Interviewer: This site on Doc, the Death on curing toxin, here from a hydrothermal vent metagenome, is largely helical and mixes greasy side chains with acidic ones. How does a nanobody cover the first kind without leaving the second short of polar partners?

The target is: MKKYIVEILDNAIVEIENITDYIAEDSVTNALNWYEDITEKIRSLDSMPERCPIADENPYFDFEVHCLLVSDYRVLYRINGNKVEILHIKHPRMNR

The starting nanobody, numbered sequentially rather than by an antibody scheme, is: EVQLVESGGGLVQAGGSLRLSCVASGITISRHLMAWYRQPPGNERDWVATILGRLTKYADSVKGRFTVSRDNAKNTLYLQMNSLEPEDTATYYCWDLLNGIWGQGTLVTVSS

Co-folded model of the target and the binder:
């Protein structure tokens, strides 16, 4: 089974941090649990990352972009050789 | 290339204190969720404390006695352990969630 190197790009890191801080305003425990869950799901993309559908946002990119759904969050990523690159984390209320 | 190295374990009497250190290399811990776990002799590894930025959470068994912190300039994670009890005897591990990397552990023995 082919394994990929999952890399969270800087823009996505900042988005994860902002979402974590937003949740933490209400509950530190929920924020930490969310961070653990989203990160675990992202790391699971090291296996069969092609399983997720093409993202609705794909027309805005010059390459194929997939979407992993984690609760209401949409994780946008590309498969680039042996890497899975996490581009963005989107949520309807955070996407103003 | 990514390594986590714990230190500061040892033998301490009940009621005493120890500070554990976890020095990281190959990563910058300031942006990572880091945690301490412990494995008592003959038992499974138990969660102790978590830190991400300014956010922390603790297992009920250690609240008020243990404090997790970090020094970003030294890329080092700490666990301050006060009011130690014999039940705190374990090998203590630091853990980096993002990379899924454990340290080698440092043994803490609390004598009655």

Designer: Nothing here is measured in a lab; every structure and outcome is a computed prediction. Initially, binder L33 in CDR1, L52 and L55 in CDR2 and L97 in CDR3 lie along a target stretch from A24 to T39. Binder R31 and K57 form salt bridges with target E17 and E36, respectively. Each variant is compared with the parent, the best design so far.

Interviewer: Is L33Y with T50Q and N99G predicted to be favourable or unfavourable for binding?

Designer: Strongly unfavourable. Binder L33 rests on target Y35 and E36, while T50 in CDR2 and N99 in CDR3 only graze the target. The variant has no reliable pose, so crowding by the larger side chains is just a guess.

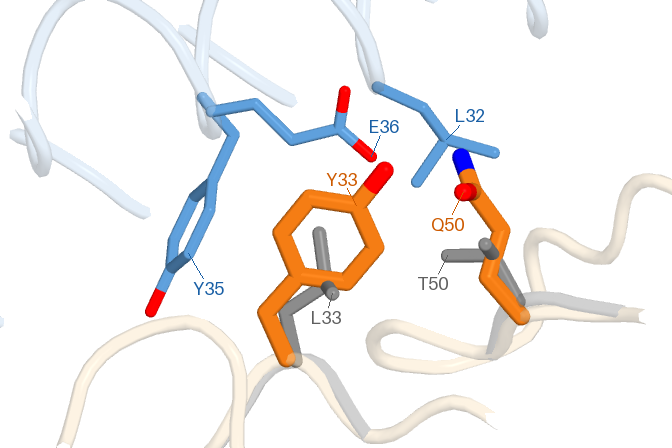
Binder L33Y and T50Q overlaid on the parent's pose near target L32, Y35 and E36, with old side chains gray, new ones orange and target residues blue. The close-ups each come from a single predicted structure, whose polar contacts are dashed; the text follows the consensus of the predictions, so the two can differ.

Interviewer: Should I expect L97K with N99L to leave binding intact, or change it?

Designer: Expect a change, much for the worse. The lysine keeps the leucine's contacts with target Y35 and E36 but not T39, and L99 finds no lasting partner. Binder K57 also loses its salt bridge. New contacts elsewhere apparently do not compensate.

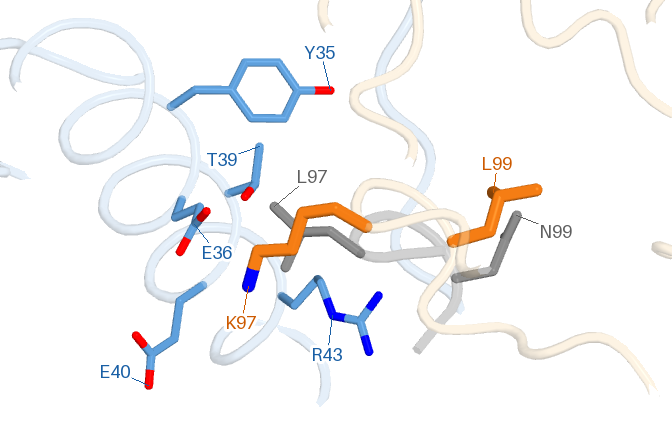
Binder L97K and N99L near target Y35, E36, T39 and R43.

Interviewer: What happens to predicted affinity with L33E and L52D?

Designer: It falls sharply, and no dependable pose emerges. Binder L52 normally sits against target L32 and Y35. Putting two carboxylates on this greasy patch, close to acidic E36, is plausibly costly.

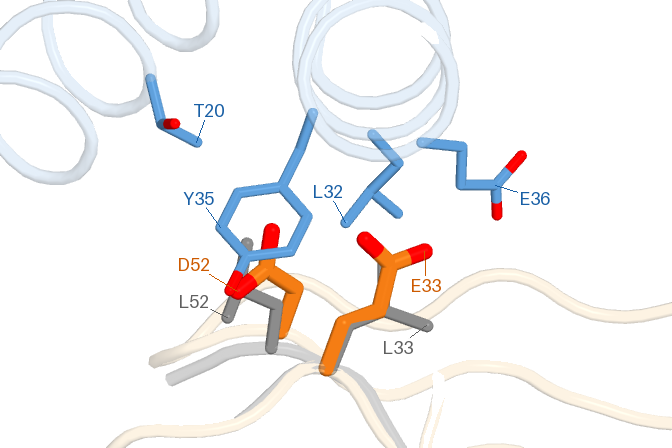
Binder L33E and L52D overlaid on the parent's pose near target L32, Y35 and E36.

Interviewer: How does L52V alone rate for binding?

Designer: The prediction is very unfavourable. Valine is still hydrophobic, but it only brushes target L32 and Y35, and binder L55 also loses target L32. I infer that this spot needs leucine's reach.

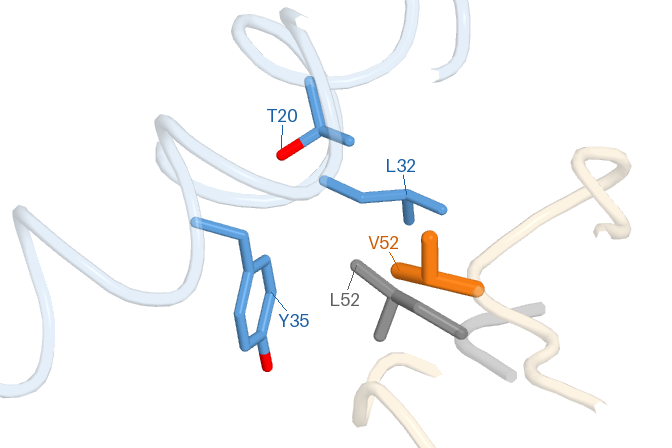
Binder L52V near target T20, L32 and Y35.

Interviewer: Would you expect L33F with L98I to alter binding?

Designer: Yes, the prediction is worse. Phenylalanine adds target L32 to the leucine's contacts, and I98 in CDR3 keeps the backbone hydrogen bond to target R43. But binder K57 loses its salt bridge, so the ring may disturb its neighbours.

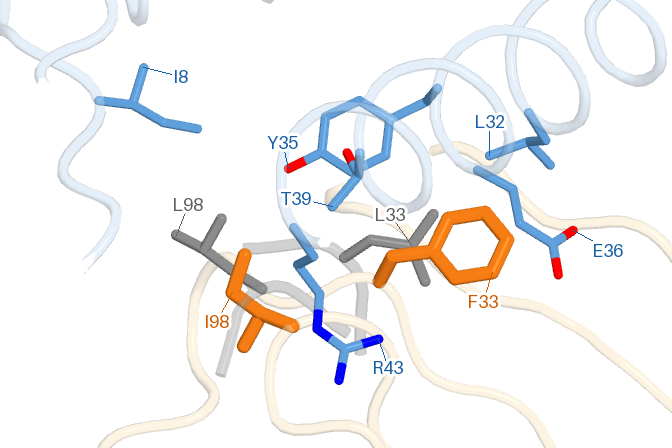
Binder L33F and L98I near target L32, Y35, E36 and R43.

Interviewer: Where does computed affinity go with T50N, L97M and G100F?

Designer: Far down. The variant alters binder L97, which lies on target Y35, E36 and T39, plus two marginal positions, including G100 beside target R43. Without a trustworthy pose, I cannot single out a cause.

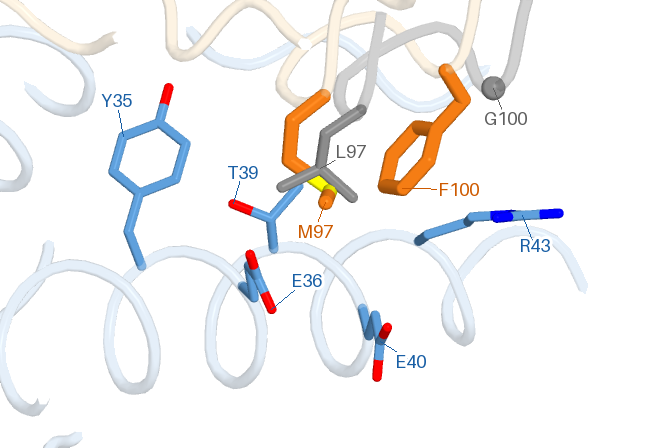
Binder L97M and G100F near target Y35, E36, T39 and R43.

Interviewer: Are L52V, L98G and G100K together favourable or unfavourable?

Designer: Heavily unfavourable, by prediction, with no settled pose. L52V is already costly alone, so this says little about the two CDR3 replacements near target R43.

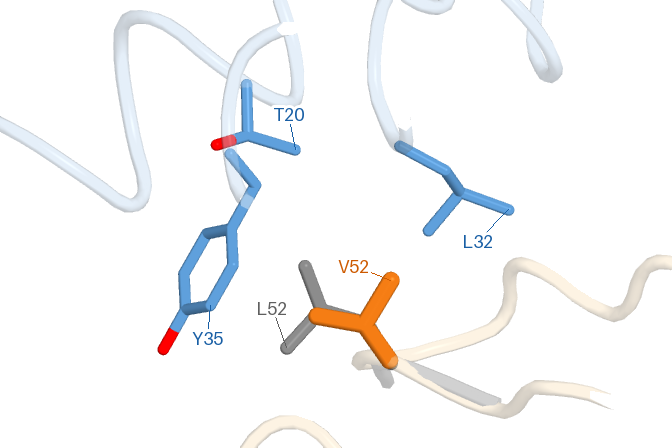
Binder L52V overlaid on the parent's pose near target T20, L32 and Y35.

Interviewer: Should binding hold or change with L55V?

Designer: It is predicted to worsen greatly. Binder L55 nestles among target A24, V28 and L32, all nonpolar. The variant yields no credible pose, but a shorter side chain branching close to the backbone probably fills that patch poorly.

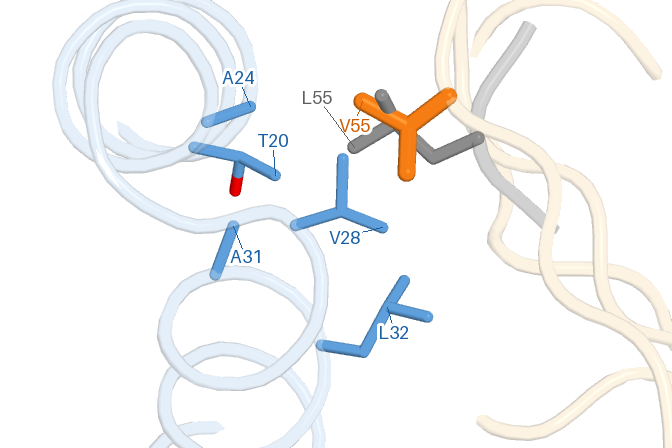
Binder L55V near target A24, V28 and L32.

Interviewer: What does L97V do to affinity?

Designer: Predicted affinity falls. Valine keeps target Y35 and E36 but no longer reaches T39, and the backbone hydrogen bond to target R43 shifts from binder 98 to 97. Losing T39, as the lysine also does, may be what matters.

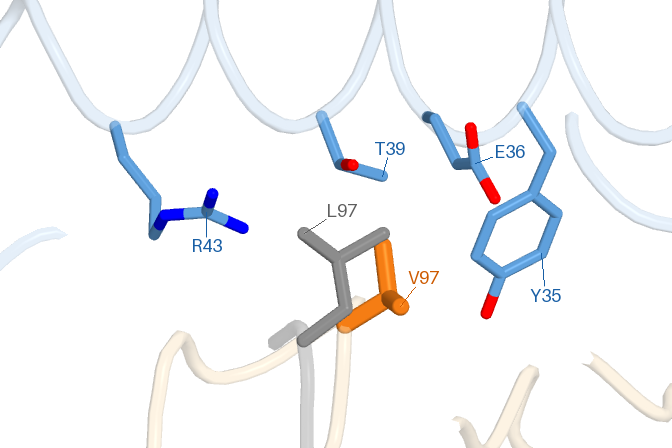
Binder L97V near target Y35, E36, T39 and R43.

Interviewer: Does R31Y with R54H help or hurt?

Designer: It hurts predicted binding. In CDR1, tyrosine gives up the salt bridge to target E17 for packing on E17 and Y35 and hydrogen bonds to T20 and Y35. In CDR2, H54 just skims target D21. Binder K57 loses its salt bridge too, so the new contacts may be worth less than the charge pairs.

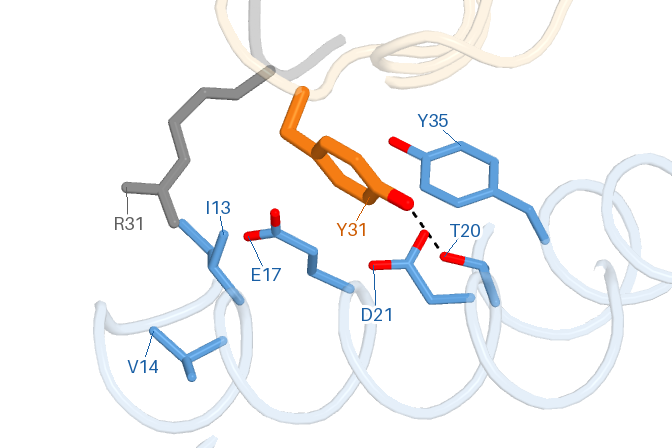
Binder R31Y near target E17, T20, D21 and Y35.

Interviewer: Should I expect G53R to leave binding as it is?

Designer: No, expect a change for the better. This CDR2 glycine has no consistent contact, whereas arginine lies against target E17 and forms a salt bridge with D21. A long, positive side chain seems well suited to these acids, one helical turn apart. This variant becomes the parent.

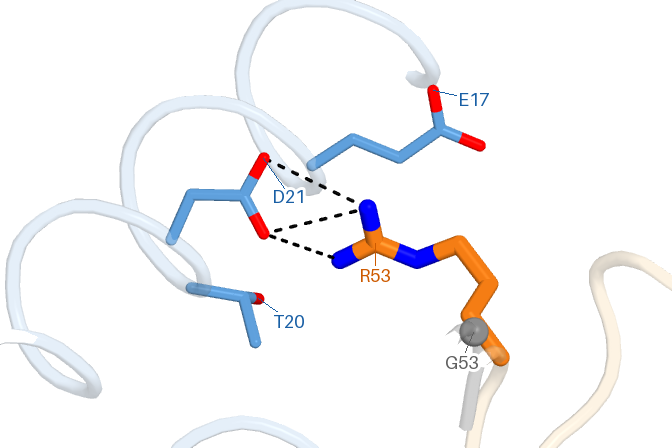
Binder G53R near target E17, T20 and D21.

Interviewer: How does affinity respond to H32R, K57E and L98W?

Designer: It is predicted to rise. Tryptophan keeps the backbone hydrogen bond to target R43 and spreads across V6, I8, T39, I42 and R43. Binder E57 trades the lysine's bonds to target N33 and E36 for one to T29, and binder R32 in CDR1 grazes target Y35. Binder R54 also pairs with target D21. Covering the largely hydrophobic patch looks the likeliest benefit, though no variant isolates it. All three carry forward.

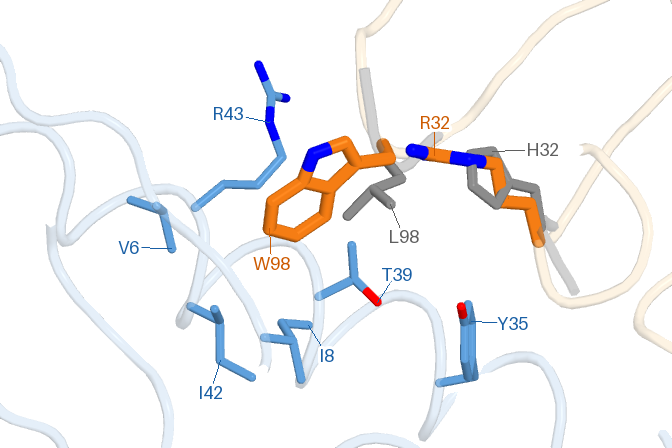
Binder L98W and H32R near target V6, I8, Y35, T39, I42 and R43.

Interviewer: What is the verdict on R31K, L52R and E57D?

Designer: Very unfavourable for predicted binding, with no reliable pose. The variant shortens the binder's partners for target E17 and T29 and puts a charge where leucine meets target L32 and Y35. Any of these could contribute.

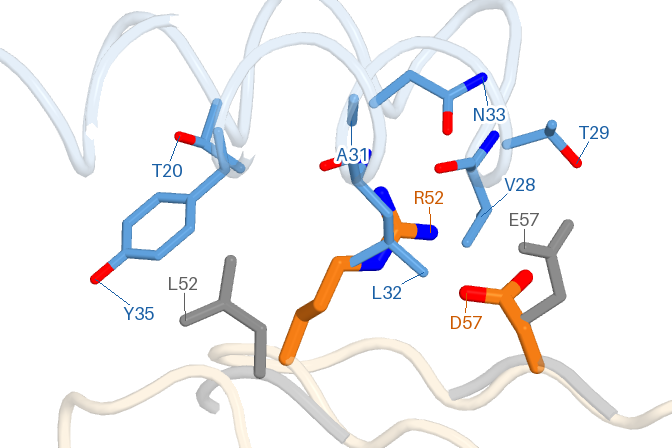
Binder L52R and E57D overlaid on the parent's pose near target T29, L32 and Y35.

Interviewer: Is binding expected to stay intact or shift with R32Y and R53K?

Designer: It is expected to weaken severely. Binder 32 remains marginal. Lysine at 53 pairs with target E17 but lacks the arginine's salt bridge to D21 and hydrogen bond to the E17 backbone. Arginine's broader head may be needed to serve both acids.

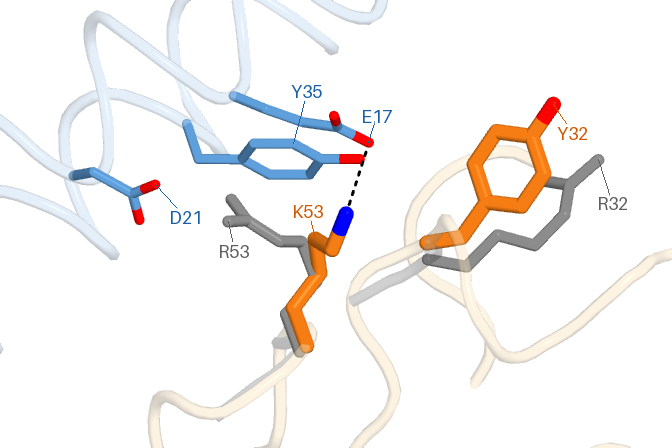
Binder R53K and R32Y near target E17, D21 and Y35.

Interviewer: What happens to affinity with R54Y and L97Q?

Designer: Computed affinity rises. Tyrosine replaces a salt bridge to target D21 with a hydrogen bond and packing, while binder R53 still supplies the charge. Glutamine gives up the leucine's packing but hydrogen-bonds to target T39, suggesting that a polar group can serve there. I cannot divide the credit, and both enter the parent.

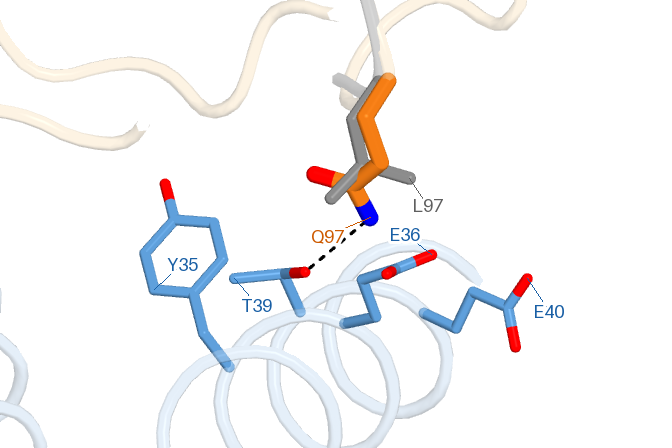
Binder L97Q near target Y35, E36, T39 and E40.

Interviewer: Is E57K favourable or unfavourable?

Designer: Neither; the prediction looks neutral. Lysine loses the hydrogen bond to target T29 but still lies against T29 and L32. Charge here seems to matter little in this parent, which keeps E57.

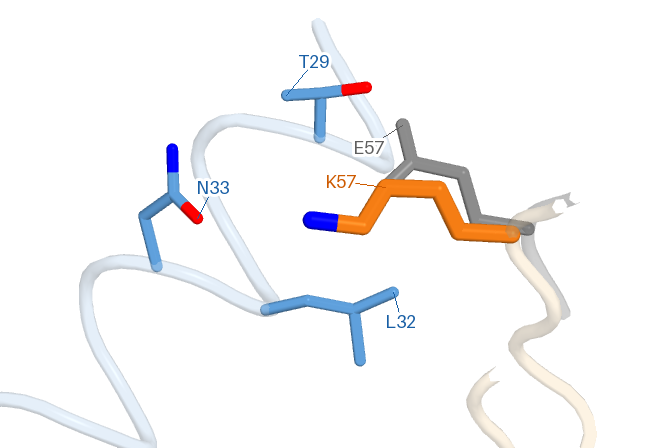
Binder E57K near target T29, L32 and N33.

Interviewer: Should I expect L52R with Y54N to change binding?

Designer: Yes, the prediction is far worse. Binder R52 gains a salt bridge with target E17 and a hydrogen bond to Y35 but leaves L32, while binder R31 loses its own bridge to E17. Binder N54 lets go of target D21. The new arginine seems merely to displace an existing partner.

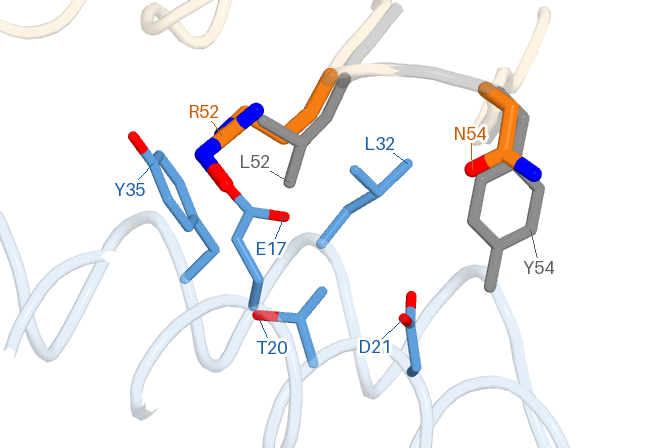
Binder L52R and Y54N near target E17, D21, L32 and Y35.

Interviewer: How does predicted affinity fare with R32H, L33R and E57K?

Designer: It drops. Binder R33 gains a salt bridge to target E36 and a hydrogen bond to the target's L32 backbone, yet binder L55 loses L32 and W98 loses target V6 and I42. Binder 32 hardly touches either way and E57K alone is neutral, so I suspect the arginine unsettles the packing.

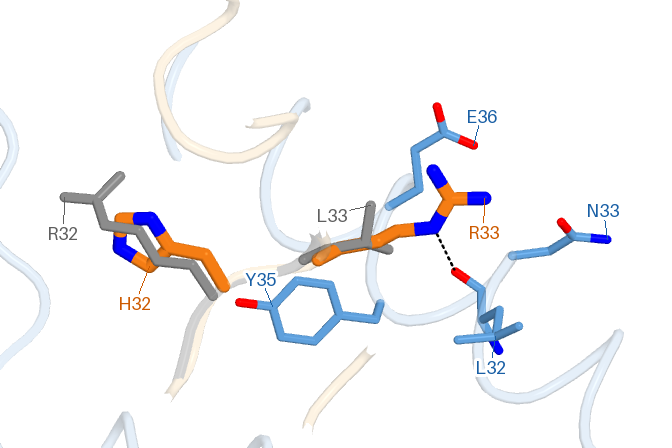
Binder L33R and R32H near target L32, Y35 and E36.

Interviewer: Is L52M good or bad for binding?

Designer: Decidedly bad, as modelled. Methionine keeps target Y35 but touches T20 instead of L32. Binder E57 also loses target L32, and R53 its hydrogen bond to the target's E17 backbone. As with valine, hydrophobicity seems insufficient without leucine's shape.

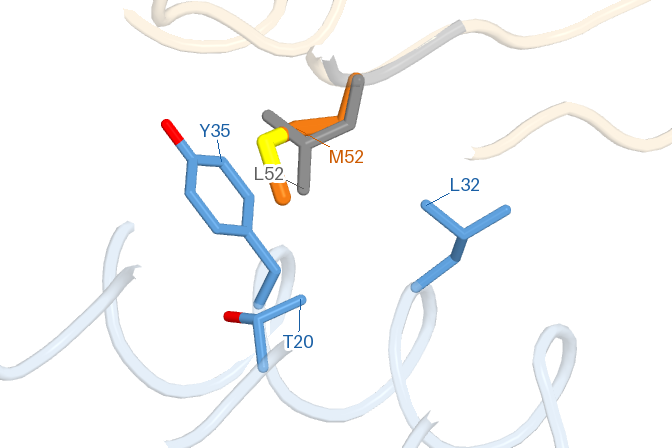
Binder L52M near target T20, L32 and Y35.

Interviewer: Which design is best overall?

Designer: The one carrying H32R, G53R, R54Y, K57E, L97Q and L98W. It has a confidently modelled interface and is predicted to bind far better than the start.

Its sequence is: EVQLVESGGGLVQAGGSLRLSCVASGITISRRLMAWYRQPPGNERDWVATILRYLTEYADSVKGRFTVSRDNAKNTLYLQMNSLEPEDTATYYCWDQWNGIWGQGTLVTVSS

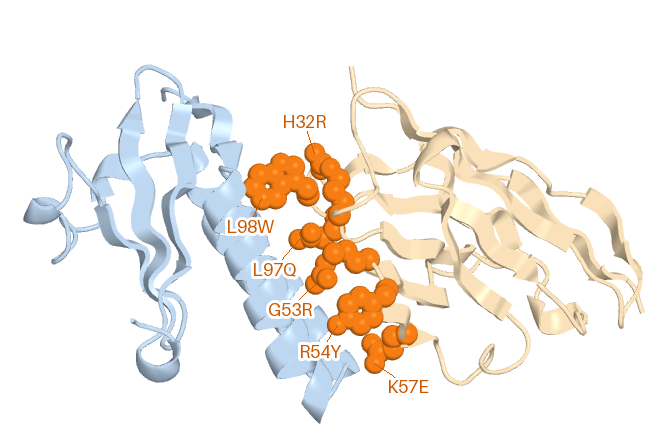
The whole final complex, with the target pale blue, the binder pale orange and side chains that differ from the start as orange spheres.

Interviewer: So what does this target want from a binder?

Designer: The predictions favour leucines at binder 52 and 55, covering target A24, V28, L32 and Y35. They also favour keeping binder L33, though its replacements are never tested alone. The acidic patch at target E17 and D21 suits arginines at binder 31 and 53, with tyrosine at 54 alongside. Toward the other end, the favoured design has glutamine at 97 reaching target T39 and a large aromatic at 98 over target V6, I8 and I42. Binder 57 accepts either glutamate or lysine.

They argue against shortening, reshaping or charging the central leucines, and against gaining a polar contact at the cost of established packing. The better variants leave that core alone and build around it.